The site on this PqqD family protein from Holdemanella posed a problem of mixed chemistry: its strands and loops set aliphatic side chains among charged and polar ones. An antibody Fv had to cover the former without leaving the latter buried and unpaired. Structure-based predictions, rather than measurements, provided all the structures and binding effects described here.

Target sequence: MKLKDNFITHMSNGEQILVDVSGEFSGLIRNNESAARIVDCLKTETSVSKIVEQLSLEYEASNEELESAVKTVIDKLRSVGAIDE

Starting Fv: VH: QVQLQQSGAELVRPGTSVKISCKASGYTFTKQYMGWVKQRPGHGLEWIGDIYPGDGRTNYNEKFKGKATLTADTSSSTAYMQLSSLTSEDSAVYFCATDNFELGYWGQGTTLTVSS VL: DIQMTQSSSSFSVSLGDRTTITCKASEDVYRVVAWFQQKPGNAPRLLISGGKKLQTGVPSRFSGSGSGKDYTLSITSLQTEDVATYYCQQYFDSPVTFGGGTKLEIK

Structure prediction before any mutation:
């Protein structure tokens, strides 16, 4: 899975702003630091397990906590059509 | 139905402070940003800043840092804006508004008059 | 800061006419633009978000378009209730900024 190419990100005042430049999704997503890190992992082809493995090197959360956070972010992105399966 | 009910008009003297309230209903208060906007007669709209009540993080327009302080009380679903060291330039209508910057729902406005 | 410029401060238009209100951003804002209607004594009303998404309850005679730096609000078949001041807003980057407003009047 991967973030679709028409979804771009930029940092603004400590938040990651995610927008759809195609205009099919007309809202925006504001991500805190941890959600932004997960979205950044999705800029290349990956999986939930690969993202959890990467985050386990960076965070002191359990794998269960990381998996839950990753799935929450991915579910939000799917709900707005941002994921290329 | 989303509703934002602001506190009533204020007539205050220069150099004082005022706290304007915005009580929210009809949505999950902790999951939406609350923004604040200033409008003076004959002037446009100025974004002051916002707060995310879920974690209390704030984002201020640099122009309003030191002037405005944004807080939220999640137990009462009420956002607050305190304006300090008031001058005649602070006389305006102030609005609270929700949604991800696009300001989808607005309060009725609170008129502040700073009389010298 | 991204500046939003509405070049016309007012128009006089006839009922039933088509009119457009323009807004120019100082930088690309990727359609992250909203349009508001405000009548005297009222809060602004969101009409359009994301450059083109018509909000619930807003008449279909309103439409938004544009990309990059250049955005428009169009009103077809102007009605008396459309007499108001119209503001554009970018919400791509903080601080959120508004255009100076365009007042529509009836001839």
């Amino acid at each position: 899975m991967k973030l679709k190419d028409n979804f771009i990100t930029h940092m603004s005042n400590g938040e990651q702003i995610l927008v759809d430049v195609s205009g099919e999704f007309s809202g925006l997503i504001r991500n805190n630091e941890s959600a932004a890190r997960i979205v950044d992992c999705l800029k290349t082809e990956t999986s939930v397990s690969k993202i959890v493995e990467q985050l386990s090197l960076e965070y002191e959360a359990s794998n269960e906590e990381l998996e839950s956070a990753v799935k929450t972010v991915i579910d939000k992105l799917r709900s707005v059509g941002a994921i290329d399966e | 139905q989303v509703q934002l009910q602001q506190s009533g008009a204020e007539l205050v003297r220069p150099g004082t402070s005022v706290k304007i309230s915005c009580k929210a209903s009809g949505y999950t208060f902790t999951k939406q940003y609350m923004g604040w906007v200033k409008q003076r007669p004959g002037h446009g709209l100025e974004w002051i800043g916002d707060i995310y009540p879920g974690d209390g993080r704030t984002n201020y327009n640099e122009k309003f840092k030191g002037k405005a302080t944004l807080t939220a009380d999640t137990s009462s679903s009420t956002a607050y804006m305190q304006l300090s060291s008031l001058t005649s330039e602070d006389s305006a209508v102030y609005f609270c508004a929700t949604d991800n910057f696009e300001l989808g729902y607005w309060g009725q406005g609170t008129t502040l008059t700073v009389s010298s | 800061d991204i500046q939003m410029t509405q070049s016309s401060s007012s128009f006089s238009v006839s009922l039933g006419d088509r009119t457009t209100i323009t807004c120019k951003a100082s930088e690309d804002v990727y359609r992250v633009v909203a349009w508001f209607q405000q009548k005297p004594g009222n809060a602004p009303r969101l009409l359009i978000s994301g450059g083109k998404k018509l909000q619930t309850g807003v008449p279909s005679r309103f439409s938004g378009s544009g990309s990059g730096k250049d955005y428009t609000l169009s009103i077809t078949s102007l009605q008396t209730e459309d007499v108001a001041t119209y503001y554009c807003q970018q919400y791509f980057d903080s601080p959120v900024t508004f255009g100076g407003g365009t007042k529509l009047e009836i001839k």

Numbering runs sequentially along each chain. Antibody residues carry a heavy-chain or light-chain label, and all others belong to the target.

The first variant put leucine in place of light-chain Asp93, a CDR-L3 residue that hydrogen-bonded to Ser12. It was predicted to bind far worse than the starting design. No reliable pose emerged, but leucine cannot accept a hydrogen bond, which suggested that the polar contact mattered.

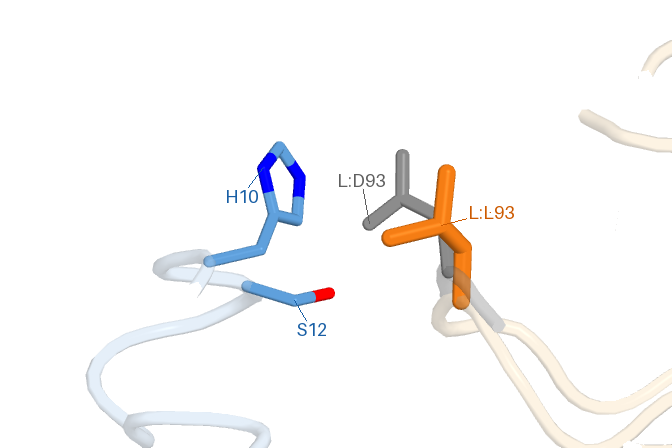
Leucine in place of light-chain Asp93 near His10 and Ser12, with old side chains gray, new ones orange and target residues blue. The close-ups each come from a single predicted structure, whose polar contacts are dashed; a bond that most other predictions lack is treated as absent in the text.

Aspartate in place of heavy-chain Asn100, which grazed Leu28 and Arg30, was paired with isoleucine in place of light-chain Val29, which had no lasting contact. The variant was an equally effective binder in the model and was not kept. Neither new residue engaged the target, and a salt bridge from heavy-chain Asp99 to Arg30 brought no evident benefit.

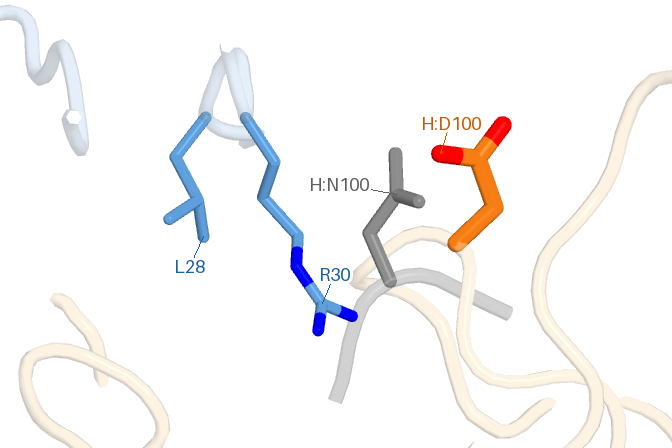
Aspartate in place of heavy-chain Asn100, with Leu28 and Arg30.

Next came tyrosine in place of heavy-chain Phe101, whose ring lay against Arg30 from CDR-H3. Predicted affinity rose, and this variant became the current lead. Tyrosine packed against both Leu28 and Arg30 and hydrogen-bonded to Glu15 and Arg30. A ring bearing a hydroxyl plausibly suited this border between nonpolar and charged surface.

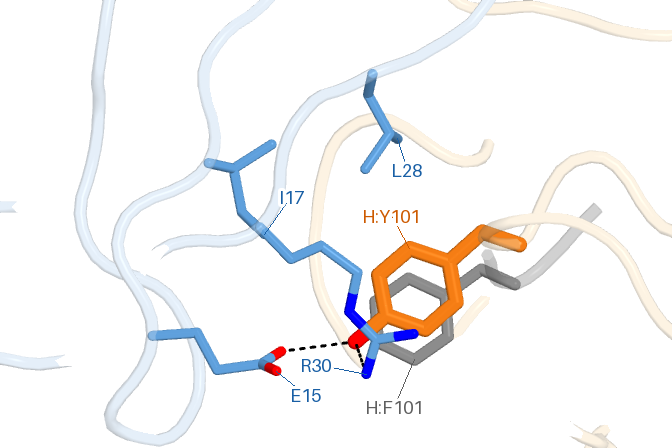
Tyrosine in place of heavy-chain Phe101, with Glu15, Ile17, Leu28 and Arg30.

One variant combined tryptophan in place of heavy-chain Tyr33, glutamate in place of heavy-chain Asp50, tyrosine in place of heavy-chain Asn100 and histidine in place of light-chain Lys52. The old tyrosine had hydrogen-bonded to Glu15 and leaned on Arg30, the aspartate had paired with Arg30, the asparagine had bonded to the Leu28 backbone, and the lysine had been free. Once these mutations were made, the modelled interaction was undermined. Histidine reached Gly23, but both hydrogen bonds vanished. The longer glutamate kept the salt bridge while approaching Glu15, so repulsion may have contributed.

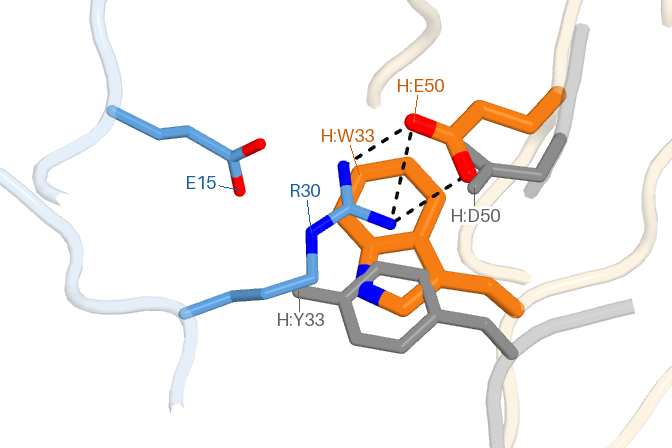
Tryptophan and glutamate in place of heavy-chain Tyr33 and Asp50, with Glu15 and Arg30.

Glutamate was tried in place of light-chain Val32, which rested on Val19 from CDR-L1. This variant was predicted to bind far worse than the current lead and gave no trustworthy pose. The likely cost was stripping water from a carboxylate beside a nonpolar side chain.

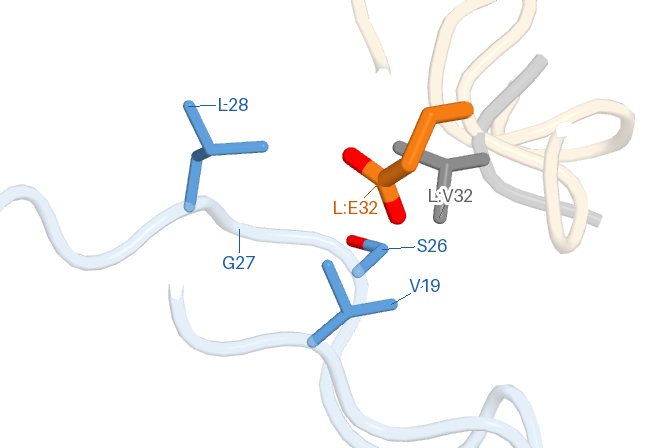
Glutamate in place of light-chain Val32, with Val19, Ser26, Gly27 and Leu28.

Proline in place of heavy-chain Asn59, then hydrogen-bonded to Glu15, came with phenylalanine in place of light-chain Val96, which made no regular contact. The variant was a far stronger binder by prediction and became the current lead. Proline fitted against Asn13 and Glu15, while phenylalanine reached Ile17, Leu28 and Arg30, apparently filling space that valine could not. Heavy-chain Arg57 gained a salt bridge to Glu15, and heavy-chain Tyr101 lost its bonds to Glu15 and Arg30. The gain could not be divided between the two mutations.

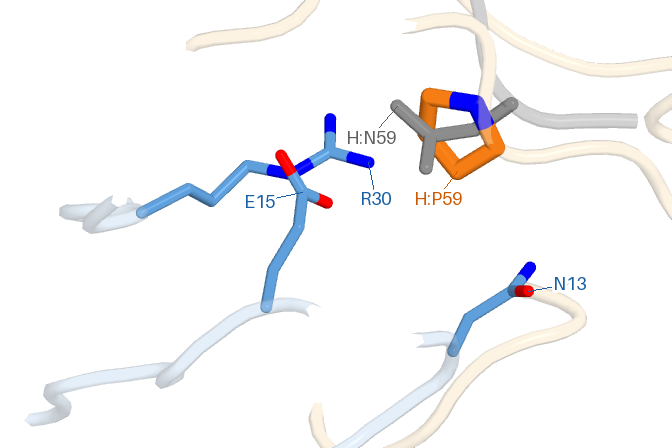
Proline in place of heavy-chain Asn59, with Asn13, Glu15 and Arg30.

Arginine, threonine and asparagine then went in place of heavy-chain Gln32, Arg57 and Pro59, respectively, with phenylalanine in place of light-chain Tyr30. The glutamine had been free, the old arginine had met Glu15 and Asn32, the proline Asn13 and Glu15, and the tyrosine Val21. Predicted affinity sank far below the current lead. Phenylalanine covered Ile8 and Val21, but the new arginine and threonine found no partner and asparagine only brushed the surface. Losing the Glu15 salt bridge and two hydrogen bonds to Asn13 probably loosened this edge.

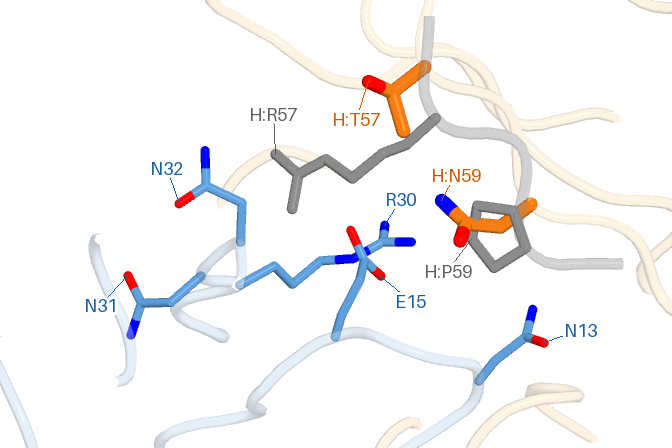
Asparagine and threonine in place of heavy-chain Pro59 and Arg57, with Asn13, Glu15, Arg30 and Asn32.

Histidine was put in place of light-chain Lys53, which lay against Ser26 from CDR-L2. The modelled interaction was preserved, and the current lead stayed. Histidine made the same contact, suggesting that a full positive charge was unnecessary there.

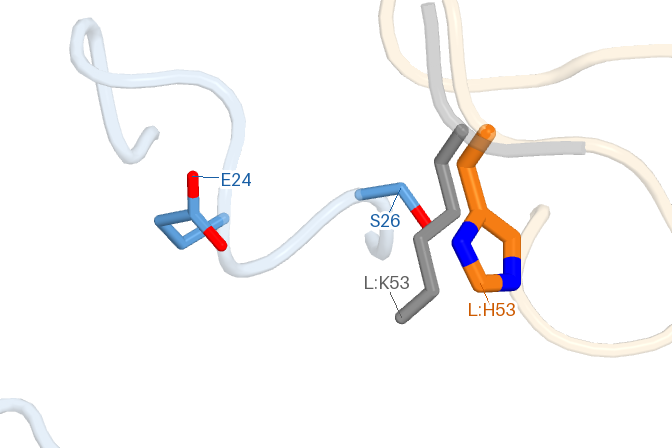
Histidine in place of light-chain Lys53, with Glu24 and Ser26.

Aspartate and proline in place of heavy-chain Glu102 and Leu103 were combined with phenylalanine and isoleucine in place of light-chain Tyr30 and Val32. The glutamate had touched Phe25 and Gly27, the leucine nothing consistently, the tyrosine Val21 and the valine Val19. This variant was predicted to bind better and became the current lead. The light-chain replacements kept their partners, aspartate made only glancing contact, and proline made none, while the heavy-chain Asp99 backbone gained a hydrogen bond to Arg30. The contacts explained little, though fuller coverage of Val19 or a stiffer CDR-H3 might have helped.

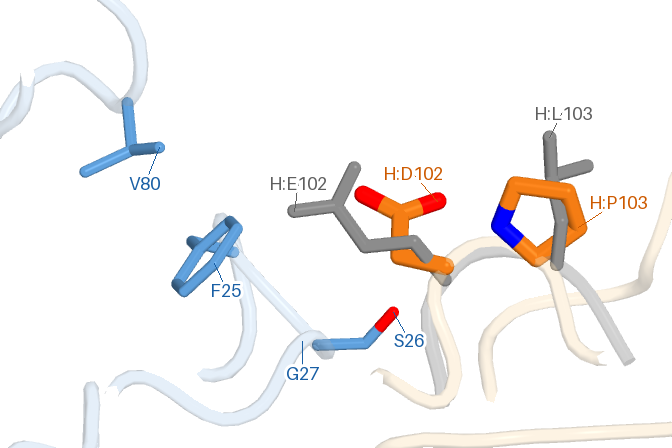
Aspartate and proline in place of heavy-chain Glu102 and Leu103, with Phe25, Ser26, Gly27 and Val80.

Another variant put serine, glycine, tryptophan and leucine in place of light-chain Arg31, Ser49, Tyr91 and Asp93. These had hydrogen-bonded to the Val21 backbone, Ser26, the Ser26 backbone and Ser12, respectively, and the tyrosine had also covered Leu28. It was a far weaker binder by prediction, with no dependable pose. The leucine had been damaging alone, so the other mutations could not be judged.

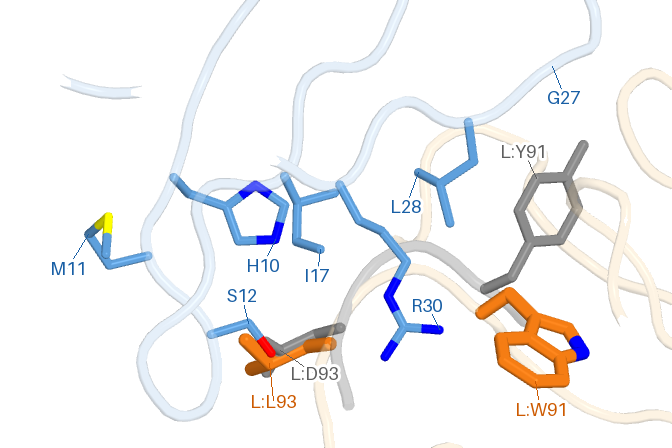
Leucine and tryptophan in place of light-chain Asp93 and Tyr91, with His10, Ser12, Ile17 and Leu28.

Alanine and glycine in place of heavy-chain Pro59 and Asp102 accompanied leucine and histidine in place of light-chain Arg31 and Phe96. The proline had contacted Asn13 and Glu15, the aspartate had skimmed Phe25 through Gly27, the arginine had bonded to the Val21 backbone, and the phenylalanine had covered Ile17, Leu28 and Arg30. Computed affinity fell far below the current lead. Alanine retained only Asn13, glycine lost contact, and leucine and histidine just grazed Gly23 and Arg30, respectively. Lost nonpolar packing and hydrogen bonds probably both counted.

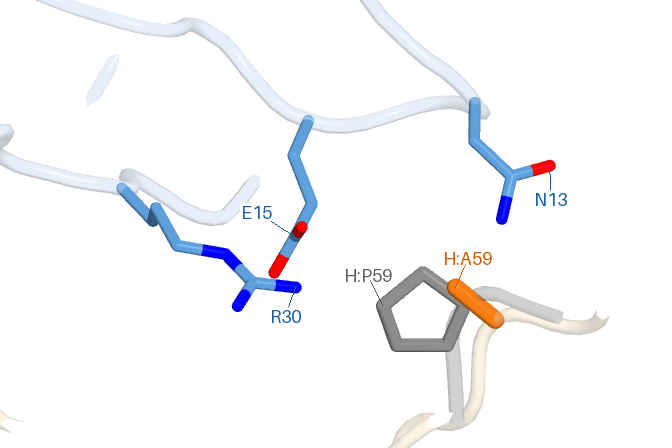
Alanine in place of heavy-chain Pro59, with Asn13, Glu15 and Arg30.

Histidine in place of heavy-chain Arg57, the partner of Glu15 and Asn32, came with tyrosine, leucine and aspartate in place of light-chain Phe92, Asp93 and Ser94. Those three had engaged His10 and Val19, Ser12, and Ser12 and Asn13, respectively. With these mutations, the modelled interaction was severely undermined. Tyrosine preserved the ring's contacts, but leucine made no bond to Ser12, and histidine reduced the Glu15 salt bridge to a hydrogen bond. The new aspartate paired with Arg30 yet sat close to Glu15, so repulsion may have added to leucine's cost.

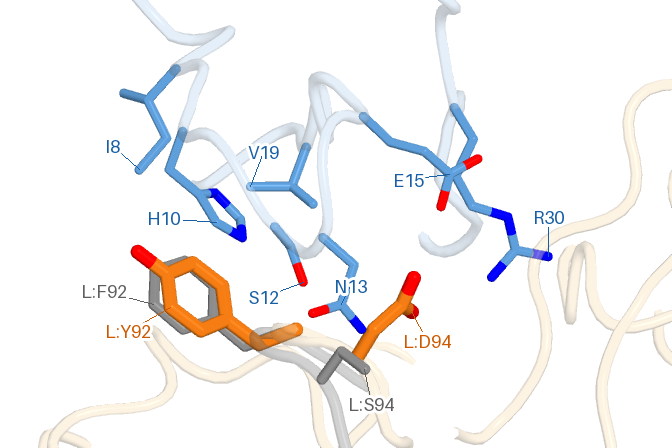
Aspartate and tyrosine in place of light-chain Ser94 and Phe92, with His10, Ser12, Glu15, Val19 and Arg30.

Valine was tried in place of heavy-chain Tyr101, which now rested on Leu28. The variant was predicted to bind worse. Valine touched Gly27 instead, and the neighboring heavy-chain Asp99 and Asn100 lost their backbone bonds to Arg30 and Leu28. The ring had apparently helped seat the whole loop.

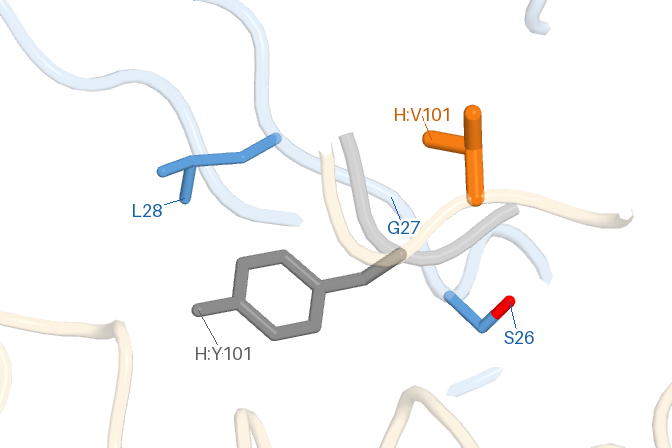
Valine in place of heavy-chain Tyr101, with Ser26, Gly27 and Leu28.

Glutamate and tyrosine in place of heavy-chain Asn100 and Asp102 were joined by lysine and glycine in place of light-chain Ile32 and Ser49. The asparagine had shared a backbone bond with Leu28, the aspartate had skimmed Phe25 through Gly27, the isoleucine had covered Val19, and the serine had bonded to Ser26. This variant was a weaker binder in the model. Lysine still lay on Val19 and bonded to the Phe25 and Gly27 backbone, perhaps accommodating its charge. Glutamate and tyrosine made only faint contacts, however, and losing the Leu28 and Ser26 bonds may have outweighed that gain.

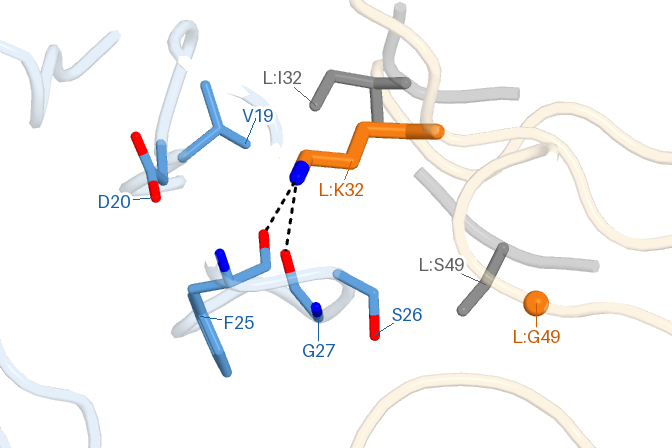
Lysine and glycine in place of light-chain Ile32 and Ser49, with Val19, Phe25, Ser26 and Gly27.

Tyrosine in place of heavy-chain Pro59, which sat against Asn13 and Glu15, was paired with leucine in place of light-chain Lys52, which touched Gly23. Predicted affinity dropped far below the current lead. Leucine lost contact, and tyrosine hydrogen-bonded to Glu15, while heavy-chain Arg57 lost its salt bridge there and heavy-chain Tyr60 its backbone bond to Asn13. The bulky ring may have displaced better interactions.

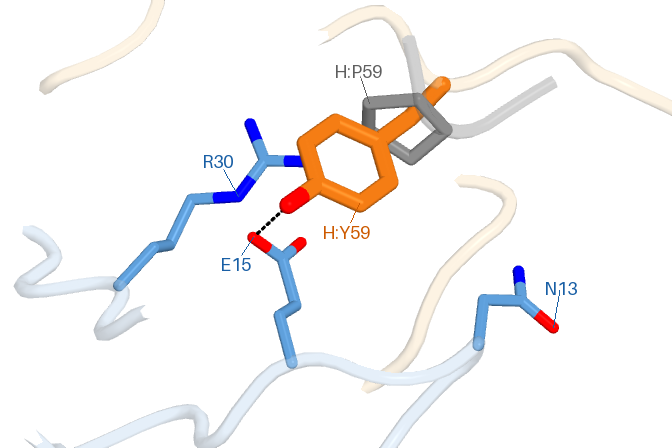
Tyrosine in place of heavy-chain Pro59, with Asn13, Glu15 and Arg30.

Arginine in place of heavy-chain Tyr101 was combined with tryptophan, glutamate and arginine in place of light-chain Phe30, Phe92 and Asp93. The old residues had contacted Leu28, Val21, His10 and Val19, and Ser12, respectively. Once these mutations were made, the predicted interaction was greatly weakened, and no credible pose remained. Charges replacing two rings on nonpolar surface were a plausible cause, as was losing the Ser12 partner.

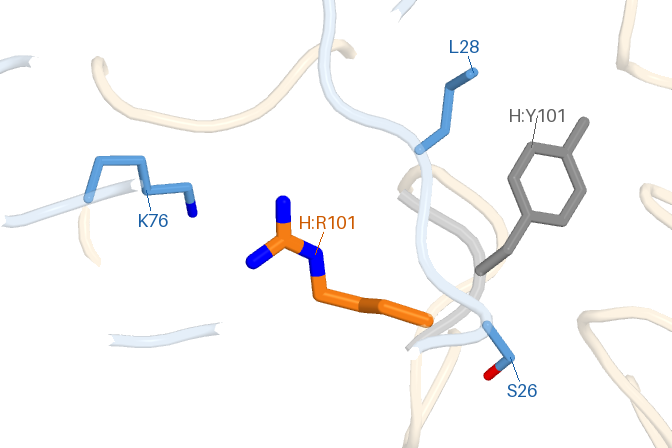
Arginine in place of heavy-chain Tyr101, laid onto the earlier design's pose, with Ser26, Leu28 and Lys76.

The best design carried heavy-chain Pro59, Tyr101, Asp102 and Pro103 with light-chain Phe30, Ile32 and Phe96. It had a confidently modelled interface and was predicted to bind far better than the starting Fv.

Final Fv: VH: QVQLQQSGAELVRPGTSVKISCKASGYTFTKQYMGWVKQRPGHGLEWIGDIYPGDGRTPYNEKFKGKATLTADTSSSTAYMQLSSLTSEDSAVYFCATDNYDPGYWGQGTTLTVSS VL: DIQMTQSSSSFSVSLGDRTTITCKASEDVFRIVAWFQQKPGNAPRLLISGGKKLQTGVPSRFSGSGSGKDYTLSITSLQTEDVATYYCQQYFDSPFTFGGGTKLEIK

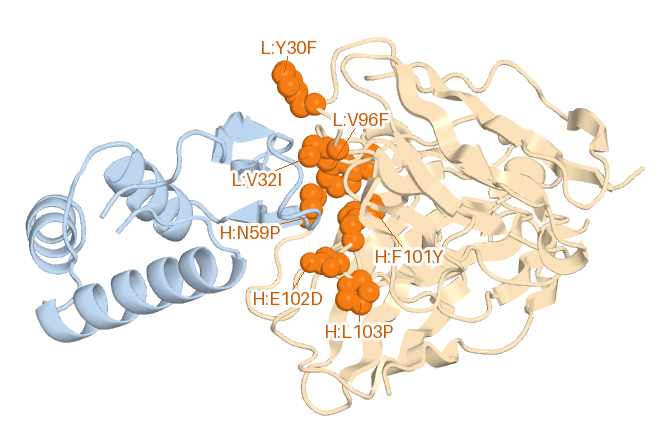
The final complex, with the target pale blue, the binder pale orange and side chains that differ from the start as orange spheres.

The predictions favored nonpolar cover for this target's aliphatic residues: rings at heavy-chain 101 and light-chain 91 and 96 around Leu28, and light-chain Phe30, Ile32 and Phe92 over Val21 and Val19. Around these they favored matched polar partners, with light-chain Asp93 and Ser94 at Ser12, heavy-chain Tyr33 and Arg57 at Glu15, and heavy-chain Asp50 at Arg30. Compact heavy-chain Pro59 suited the surface by Asn13, although it and several others were tested only in combination.

The clearest things to avoid were leucine at light-chain 93, an acid at light-chain 32, and valine instead of the ring at heavy-chain 101. More tentatively, the predictions disfavored acids that reached Arg30 only by crowding Glu15, and new contacts gained at the expense of existing backbone hydrogen bonds.